# Designing an antibody Fv against a Paenibacillus HTH LytTR-type domain-containing protein

Target sequence: MDIPVVDLKTGTPKVIQSKHVIFFESKEGDTIIHTRTAEYRPAYALRDFAPILLPEGFETLEKSNLTNMTEVMDYDSSSKKAFFDKSRKGKHVNVSRRNKEKLEGI

Starting heavy (H:) and light (L:) chains, each numbered sequentially: VH: EVQLVQSGAEVKKPGESLKISCKGSGYTFTDYNIGWVRQMPGKGLEWMGIIDPDDSETRYSPSFQGQVTISADKSITTAYLQWSSLKASDTAMYYCARLANTFSFAYWGQGTLVTVSS VL: DIVMTQTPLSSPVTLGQPASISCRSSQSLLAPIGINFLSWLQQRPGQPPRLLIYDASKRYSGVPDRFSGSGAGTDFTLKISRVEAEDVGVYYCMQSLQGTYTFGGGTKVEIK

The predicted pose of the binder on its target:
Amino acid sequence: MDIPVVDLKTGTPKVIQSKHVIFFESKEGDTIIHTRTAEYRPAYALRDFAPILLPEGFETLEKSNLTNMTEVMDYDSSSKKAFFDKSRKGKHVNVSRRNKEKLEGI
Amino acid sequence: EVQLVQSGAEVKKPGESLKISCKGSGYTFTDYNIGWVRQMPGKGLEWMGIIDPDDSETRYSPSFQGQVTISADKSITTAYLQWSSLKASDTAMYYCARLANTFSFAYWGQGTLVTVSS
Amino acid sequence: DIVMTQTPLSSPVTLGQPASISCRSSQSLLAPIGINFLSWLQQRPGQPPRLLIYDASKRYSGVPDRFSGSGAGTDFTLKISRVEAEDVGVYYCMQSLQGTYTFGGGTKVEIK
């Protein structure tokens, strides 16, 4: 789906595609949208997008995130972090104990 | 909590150099741009420029391009505003400010008063 | 360059009464995605500025609901529904279109 956003570094308004989003997080009380290359804020409240994104394979792995499970590439059980690359040096999200089952087979 | 702490007041003579600092804490320093704002005595606010501390990409207001240098040292979470040769007209309060996720200046330093007189 | 013009320059107000501050930009601050890149700041005497309103009408965290912003495009208004003693200071509008920033000249709110 199309998501209207503002780039957090440049202030550039744009429309991004949900399939390129790797995760959403809450940061300083605001919703932050992550792609592999950039960070955005939504133009509109995240609540309006969440019901639409769950069928696209987004899951809650911790109460502070909404993660695109099709973009997860690695899970480190010792740090309890899911990564969007295999190097474990890039972007990641925390995984709560109750949600670690969602990472089976990854 | 997010804090920006600026260096102390300066009294300088025309022609001297100066570098003032703004130390950020309570957040990931490289995630947010830092701007500098001048307020001349009894006057309004003037945006001077902004820096992305992750890659040091810097943008200046046209009025300040070539007049000052904005820089950052991410290893000590500090941004800087620098003059190579101060003028009496540089007498002002200087604020640093961090962008919020709203792309607006939500977090401000306490200000650094710079006085330049012969 | 975008020019920001504020009126009035000074707004003396009786405690508990409303105040209204206008800001006009020389060009539209409305982005294609429907956001107006306009903020309002408060500067109390002897203090740094404080963000009140962003995106023309959204209150920043911790800002009392007596502050409200309205307007779009080139014409914007900040309202204080009931002025309190702590609201004394100078109010600035600020444009943030495409990563550049311009402040209005300021409006002083004071108790008469």
């Amino acid at each position: 789906m199309d998501i209207p956003v503002v780039d957090l570094k440049t202030g550039t308004p744009k429309v991004i595609q949900s399939k390129h989003v790797i995760f959403f997080e809450s940061k300083e009380g605001d919703t932050i949208i992550h792609t592999r290359t950039a960070e955005y804020r939504p133009a509109y409240a995240l609540r309006d997008f969440a019901p639409i994104l769950l069928p696209e394979g987004f899951e809650t792995l911790e109460k502070s995130n909404l993660t695109n499970m099709t973009e997860v590439m690695d899970y480190d059980s010792s740090s309890k972090k899911a990564f969007f690359d295999k190097s474990r040096k890039g972007k990641h999200v925390n995984v709560s104990r109750r949600n670690k089952e969602k990472l089976e087979g990854i | 909590e997010v804090q920006l702490v600026q260096s102390g007041a300066e009294v300088k003579k025309p022609g001297e150099s100066l570098k003032i600092s703004c130390k950020g804490s309570g957040y990931t320093f490289t995630d947010y741009n830092i701007g500098w704002v001048r307020q001349m005595p009894g006057k309004g606010l003037e945006w001077m420029g902004i820096i992305d501390p992750d890659d040091s990409e810097t943008r200046y207001s046209p009025s300040f391009q070539g007049q000052v240098t904005i820089s950052a040292d991410k290893s000590i979470t500090t941004a800087y505003l620098q003059w190579s040769s101060l003028k009496a007209s540089d007498t002002a309060m200087y604020y640093c400010a961090r962008l919020a996720n709203t792309f607006s200046f939500a977090y401000w330093g306490q200000g650094t008063l710079v006085t330049v007189s012969s | 360059d975008i020019v920001m013009t504020q009126t009035p320059l000074s707004s003396p107000v009786t405690l508990g009464q409303p105040a209204s501050i206008s800001c006009r930009s020389s060009q539209s601050l409305l982005a294609p995605i429907g956001i107006n890149f306009l903020s309002w700041l408060q500067q109390r005497p002897g203090q740094p500025p404080r963000l009140l309103i962003y995106d023309a009408s959204k209150r920043y965290s911790g800002v009392p609901d007596r502050f409200s912003g309205s307007g779009a495009g080139t014409d914007f208004t900040l309202k204080i529904s009931r002025v309190e003693a702590e609201d004394v200071g100078v109010y600035y509008c600020m444009q943030s279109l495409q990563g550049t920033y311009t402040f209005g000249g300021g409006t002083k709110v004071e108790i008469k």

All structures and binding effects here are computed, not measured.

## Step 1: H:Y32E + H:Y107F

Problem: H:Tyr32 rests against target Lys27, and H:Tyr107 hydrogen-bonds to target Glu28. With these substitutions, is binding tightened or loosened?

Solution: Greatly loosened, by the look of the prediction. No reliable pose emerges. Phenylalanine lacks the bonding hydroxyl, and glutamate may repel target Glu28. The starting Fv remains the working design.

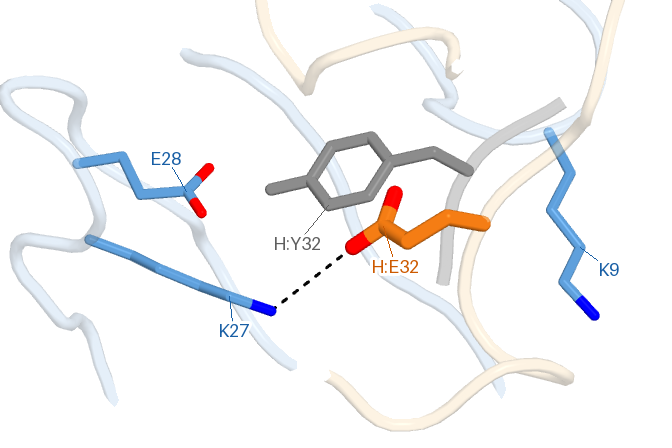
H:Y32E near target Lys9, Lys27 and Glu28, with the old side chain gray, the new orange and target residues blue. In every panel, a dashed line is a polar contact in that particular model; the text goes by what most predictions agree on, which may be fewer bonds.

## Step 2: L:K58S + L:G99N

Problem: L:Lys58 sits near the similarly charged target Arg41, while L:Gly99 grazes target Thr10. Does predicted binding go up, go down or stay flat?

Solution: Far down, with no dependable placement. Any relief of repulsion may be outweighed by losing glycine's compactness and flexibility.

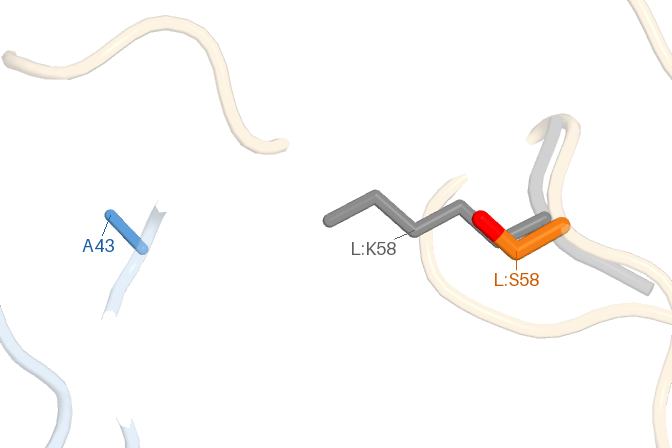
L:K58S with target Ala43.

## Step 3: H:N33D + L:F37M

Problem: H:Asn33 hydrogen-bonds to the backbone of target Lys9, and L:Phe37 contacts target Val6. How do these substitutions affect recognition?

Solution: Predicted recognition suffers badly, and the pose becomes uncertain. Aspartate cannot donate a hydrogen bond as asparagine does, which may matter here.

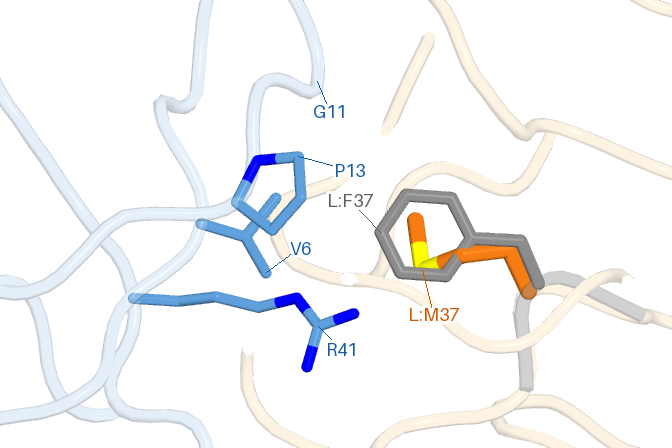
L:F37M with target Val6, Pro13 and Arg41.

## Step 4: H:Y32F + H:F103Y + L:I35V

Problem: H:Tyr32 meets target Lys27, H:Phe103 covers target Leu8, Thr10 and Gly11, and L:Ile35 touches target Ala43. Does this trio strengthen or weaken the complex?

Solution: It sharply weakens the modelled complex, leaving no convincing arrangement. A hydroxyl beside the nonpolar target Leu8 could be costly, but no substitution is isolated.

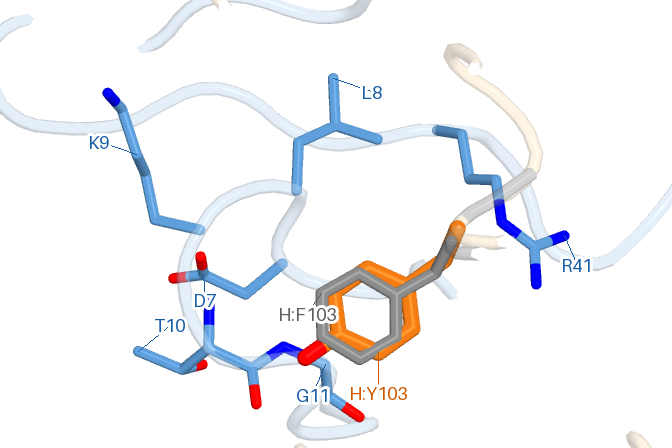
H:F103Y with target Leu8, Thr10 and Gly11.

## Step 5: H:R98H + H:N101V + L:I35F

Problem: H:Arg98 forms a salt bridge with target Glu28. H:Asn101 hydrogen-bonds to the target's Asp30 and Lys27 backbone, and L:Ile35 meets target Ala43. Is predicted binding increased, decreased or unchanged?

Solution: Greatly decreased, without a trustworthy pose. Removing polar partners of the target's Lys27–Asp30 stretch is a plausible cause.

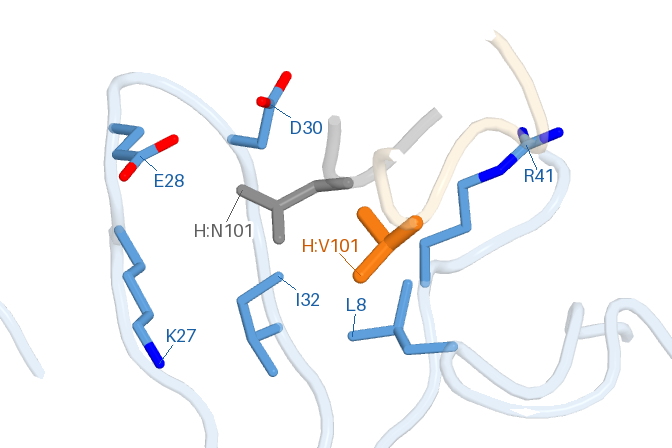
H:N101V with target Lys27, Asp30 and Ile32.

## Step 6: H:F103L + L:P32I + L:Q98D

Problem: H:Phe103 covers target Leu8, Thr10 and Gly11, L:Pro32 has no steady partner, and L:Gln98 brushes target Thr10. Do these substitutions make a weaker binder?

Solution: No, a stronger one is predicted, and it becomes the working design. H:Leu103 nestles against target Val6, Leu8 and Arg41, perhaps fitting better than a rigid ring. L:Ile32 lacks steady contact and L:Asp98 skims target Thr10 through Pro13, though either could contribute.

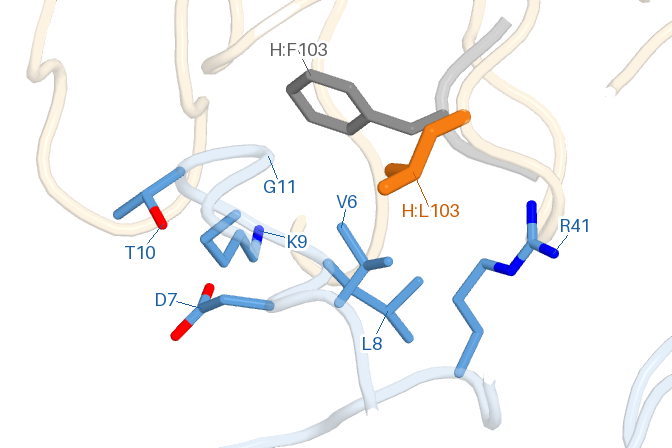
H:F103L with target Val6, Leu8 and Arg41.

## Step 7: H:Y32S + H:N101H + L:A31N

Problem: H:Tyr32 now lies against target Lys27 and Glu28, H:Asn101 bonds to target Lys27 and Asp30, and L:Ala31 meets target Pro13. Is binding tightened or loosened?

Solution: Loosened, the prediction suggests. H:His101 still bonds to target Asp30, but H:Ser32 and L:Asn31 make only glancing contacts. The salt bridges to target Lys27 and Glu28 disappear, probably outweighing a new bond from L:Tyr54 to target Asp30.

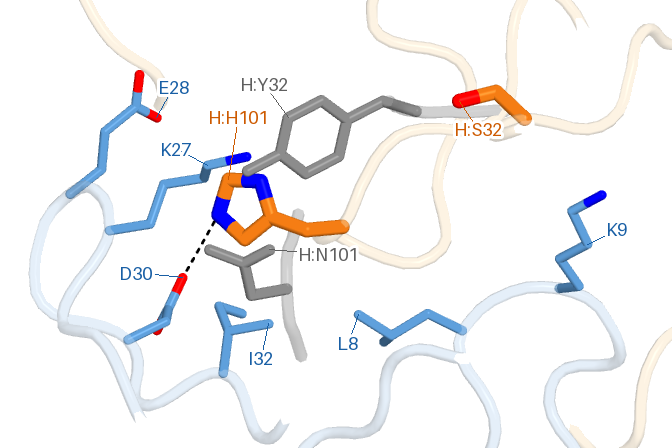
H:N101H + H:Y32S with target Lys27, Glu28 and Asp30.

## Step 8: H:Y32F + L:I33V + L:D55R

Problem: H:Tyr32 contacts target Lys27 and Glu28, L:Ile33 lies on target Pro4, Val5 and Pro13, and L:Asp55 pairs with target Arg41. Is computed binding up, down or flat?

Solution: Steeply down, with the pose unresolved. Reversing the charge likely turns a salt bridge into repulsion.

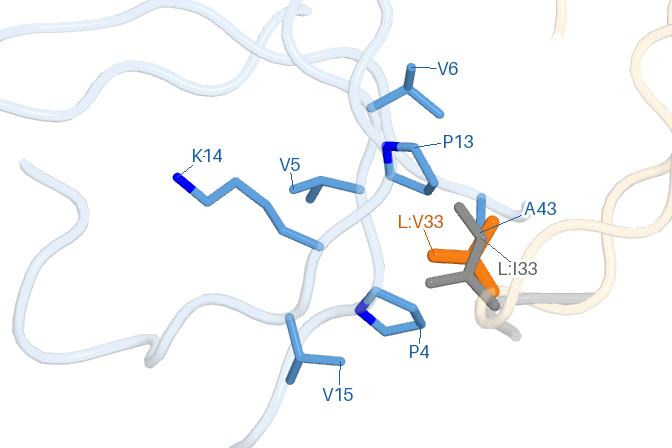
L:I33V with target Pro4, Val5 and Pro13.

## Step 9: H:Y32W + H:Y107N

Problem: H:Tyr32 leans on target Lys27 and Glu28, and H:Tyr107 hydrogen-bonds to the latter. What happens to recognition?

Solution: Modelled recognition suffers severely, and no credible pose appears. Tryptophan may crowd the site, while asparagine may fall short of target Glu28.

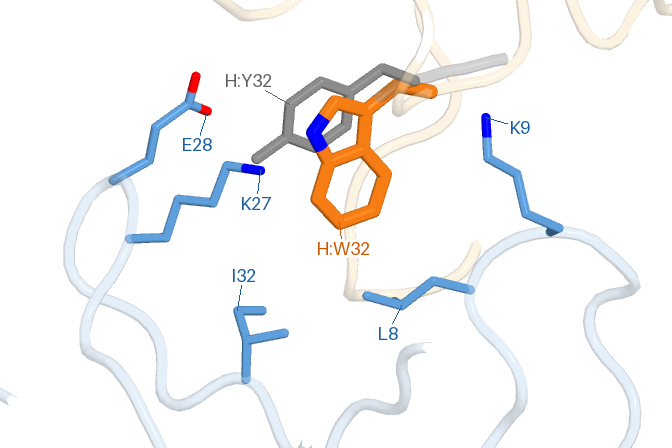
H:Y32W with target Lys27 and Glu28.

## Step 10: H:N33Q + L:I33Q + L:D55W

Problem: H:Asn33 bonds to target Lys9, L:Ile33 covers target Pro4, Val5 and Pro13, and L:Asp55 pairs with target Arg41. Is the complex strengthened or weakened?

Solution: Much weakened in the prediction, with no reliable placement. Losing a salt bridge and putting an amide on a nonpolar patch could both hurt.

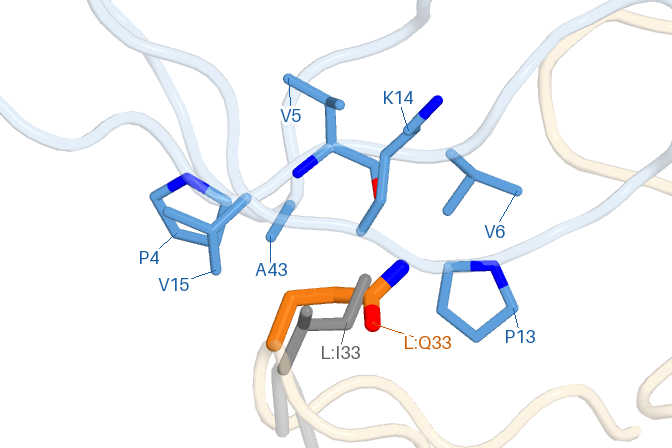
L:I33Q with target Pro4, Val5 and Pro13.

## Step 11: L:F37M + L:D98N

Problem: L:Phe37 presses on target Val6 and Pro13, while L:Asp98 skims target Thr10 through Pro13. Classify predicted binding as increased, decreased or unchanged.

Solution: Increased, and both substitutions join the working design. Each new residue only grazes the target, so the benefit may be indirect. H:Arg59, H:Thr102 and L:Ile33 gain packing against target Thr10, Arg41 and Val6, respectively, although H:Asn101 loses its bond to target Asp30. This hints that H:N33D was the trouble in step 3, albeit in a different background.

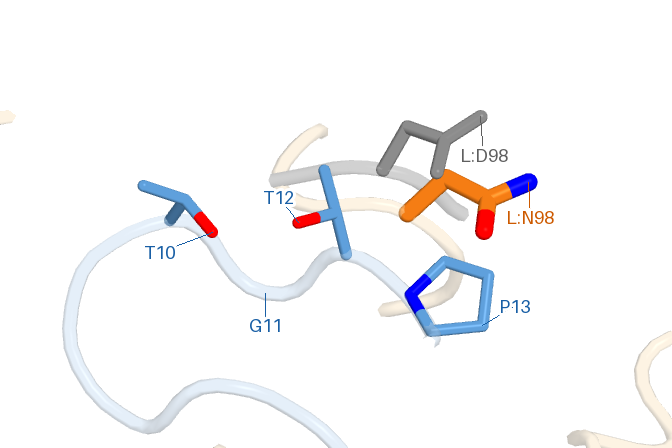
L:D98N with target Thr10, Gly11 and Pro13.

## Step 12: H:A100S + L:N98D

Problem: H:Ala100 has no lasting target contact, and L:Asn98 brushes target Thr10, Gly11 and Pro13. Does this pair make a weaker binder?

Solution: Yes, weaker by prediction, despite new salt bridges from H:Asp55 and H:Glu57 to target Lys9. H:Ser100 finds no steady partner and L:Asp98 only skims the surface. Target Lys9 loses its bond to H:Thr30 and packing with H:Asp52, but these mixed changes offer no clear explanation.

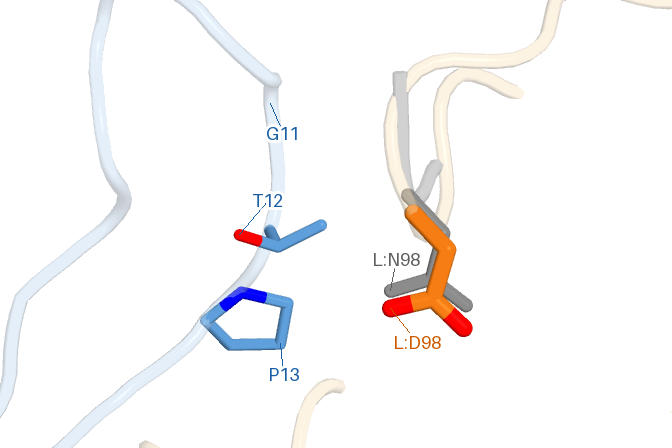
L:N98D with target Gly11, Thr12 and Pro13.

## Step 13: L:I32L + L:I35W

Problem: L:Ile32 now rests on target Pro4 and Pro13, while L:Ile35 just reaches target Arg41. Is binding tightened or loosened?

Solution: Greatly loosened, as modelled. L:Leu32 meets target Pro4 and Val5, and L:Trp35 spreads over target Val6 and Arg41 through Ala43. That bulk may displace the heavy chain, which loses packing against target Thr10 and a backbone bond to target Arg41.

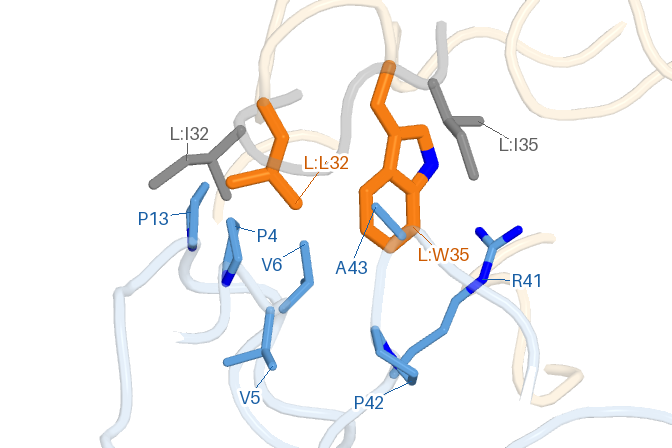
L:I32L + L:I35W with target Pro4, Val6 and Arg41.

## Step 14: H:T30S + H:T102V

Problem: The backbones of H:Thr30 and H:Thr102 bond to target Lys9 and Arg41, respectively, and H:Thr102 also lies against that arginine. Is predicted binding up, down or flat?

Solution: Down. Both bonds survive, but H:Val102 loses the packing. Threonine's hydroxyl may suit this polar neighbour better, though H:T30S could also matter.

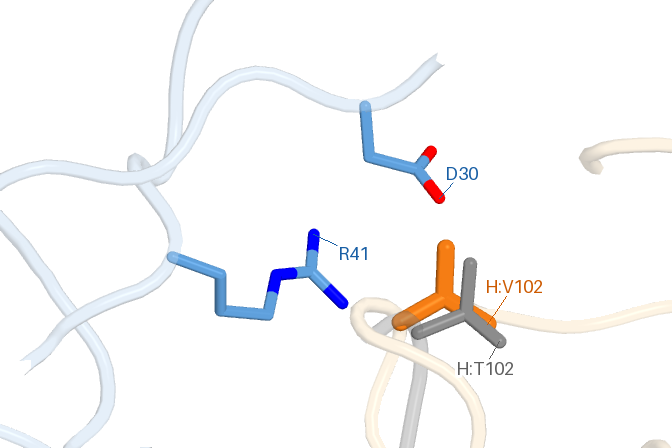
H:T102V with target Asp30 and Arg41.

## Step 15: L:I32P + L:M37F

Problem: L:Ile32 contacts target Pro4 and Pro13, and L:Met37 grazes target Arg41. How does restoring the starting residues affect recognition?

Solution: Predicted recognition suffers. L:Phe37 regains target Val6 and Pro13, but L:Pro32 has no steady contact, and H:Arg59 and H:Thr102 lose their packing. Isoleucine and methionine together may seat the Fv better.

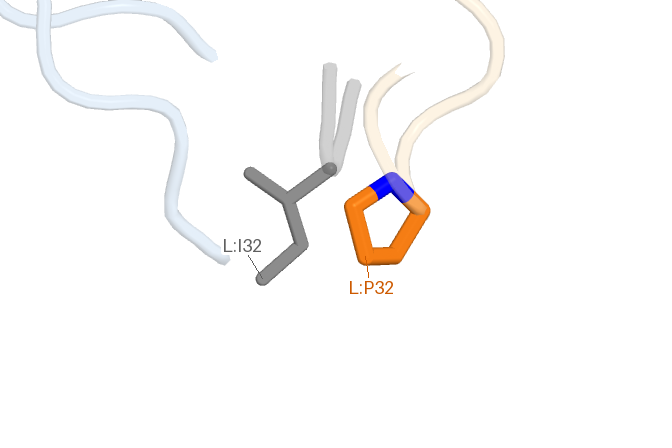
L:I32P, with no target residue close enough to draw.

## What this target wants

The best design comes from step 11 and carries H:F103L + L:P32I + L:F37M + L:Q98N. It is predicted to bind far better than the start, with moderate confidence in its interface.

Final sequence: VH: EVQLVQSGAEVKKPGESLKISCKGSGYTFTDYNIGWVRQMPGKGLEWMGIIDPDDSETRYSPSFQGQVTISADKSITTAYLQWSSLKASDTAMYYCARLANTLSFAYWGQGTLVTVSS VL: DIVMTQTPLSSPVTLGQPASISCRSSQSLLAIIGINMLSWLQQRPGQPPRLLIYDASKRYSGVPDRFSGSGAGTDFTLKISRVEAEDVGVYYCMQSLNGTYTFGGGTKVEIK

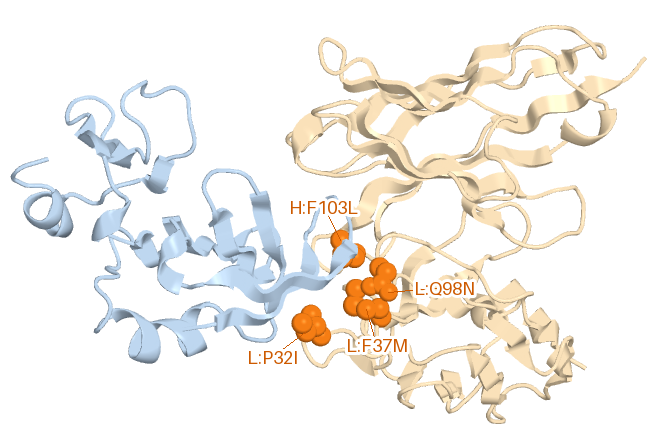
The final complex, with the target pale blue, the binder pale orange and changed side chains as orange spheres.

The predictions favor complementary charges: H:Asp31, H:Asp52 and L:Asp55 facing target Lys27, Lys9 and Arg41, and H:Arg98 facing target Glu28. They also favor keeping the hydrogen-bonding H:Asn33, H:Asn101 and H:Thr102, along with L:Gly99, whose backbone bonds to target Gly11.

For packing, they favor aliphatic side chains: H:Leu103 on target Leu8, L:Ile32 on target Pro4 and Pro13, and L:Ile33 on target Val5 and Val6, accompanied by flexible L:Met37 and neutral L:Asn98.

They disfavor replacing H:Tyr32, removing salt bridges or putting an aromatic ring in place of L:Ile35. Because substitutions always come in groups here, each single-position preference remains an inference.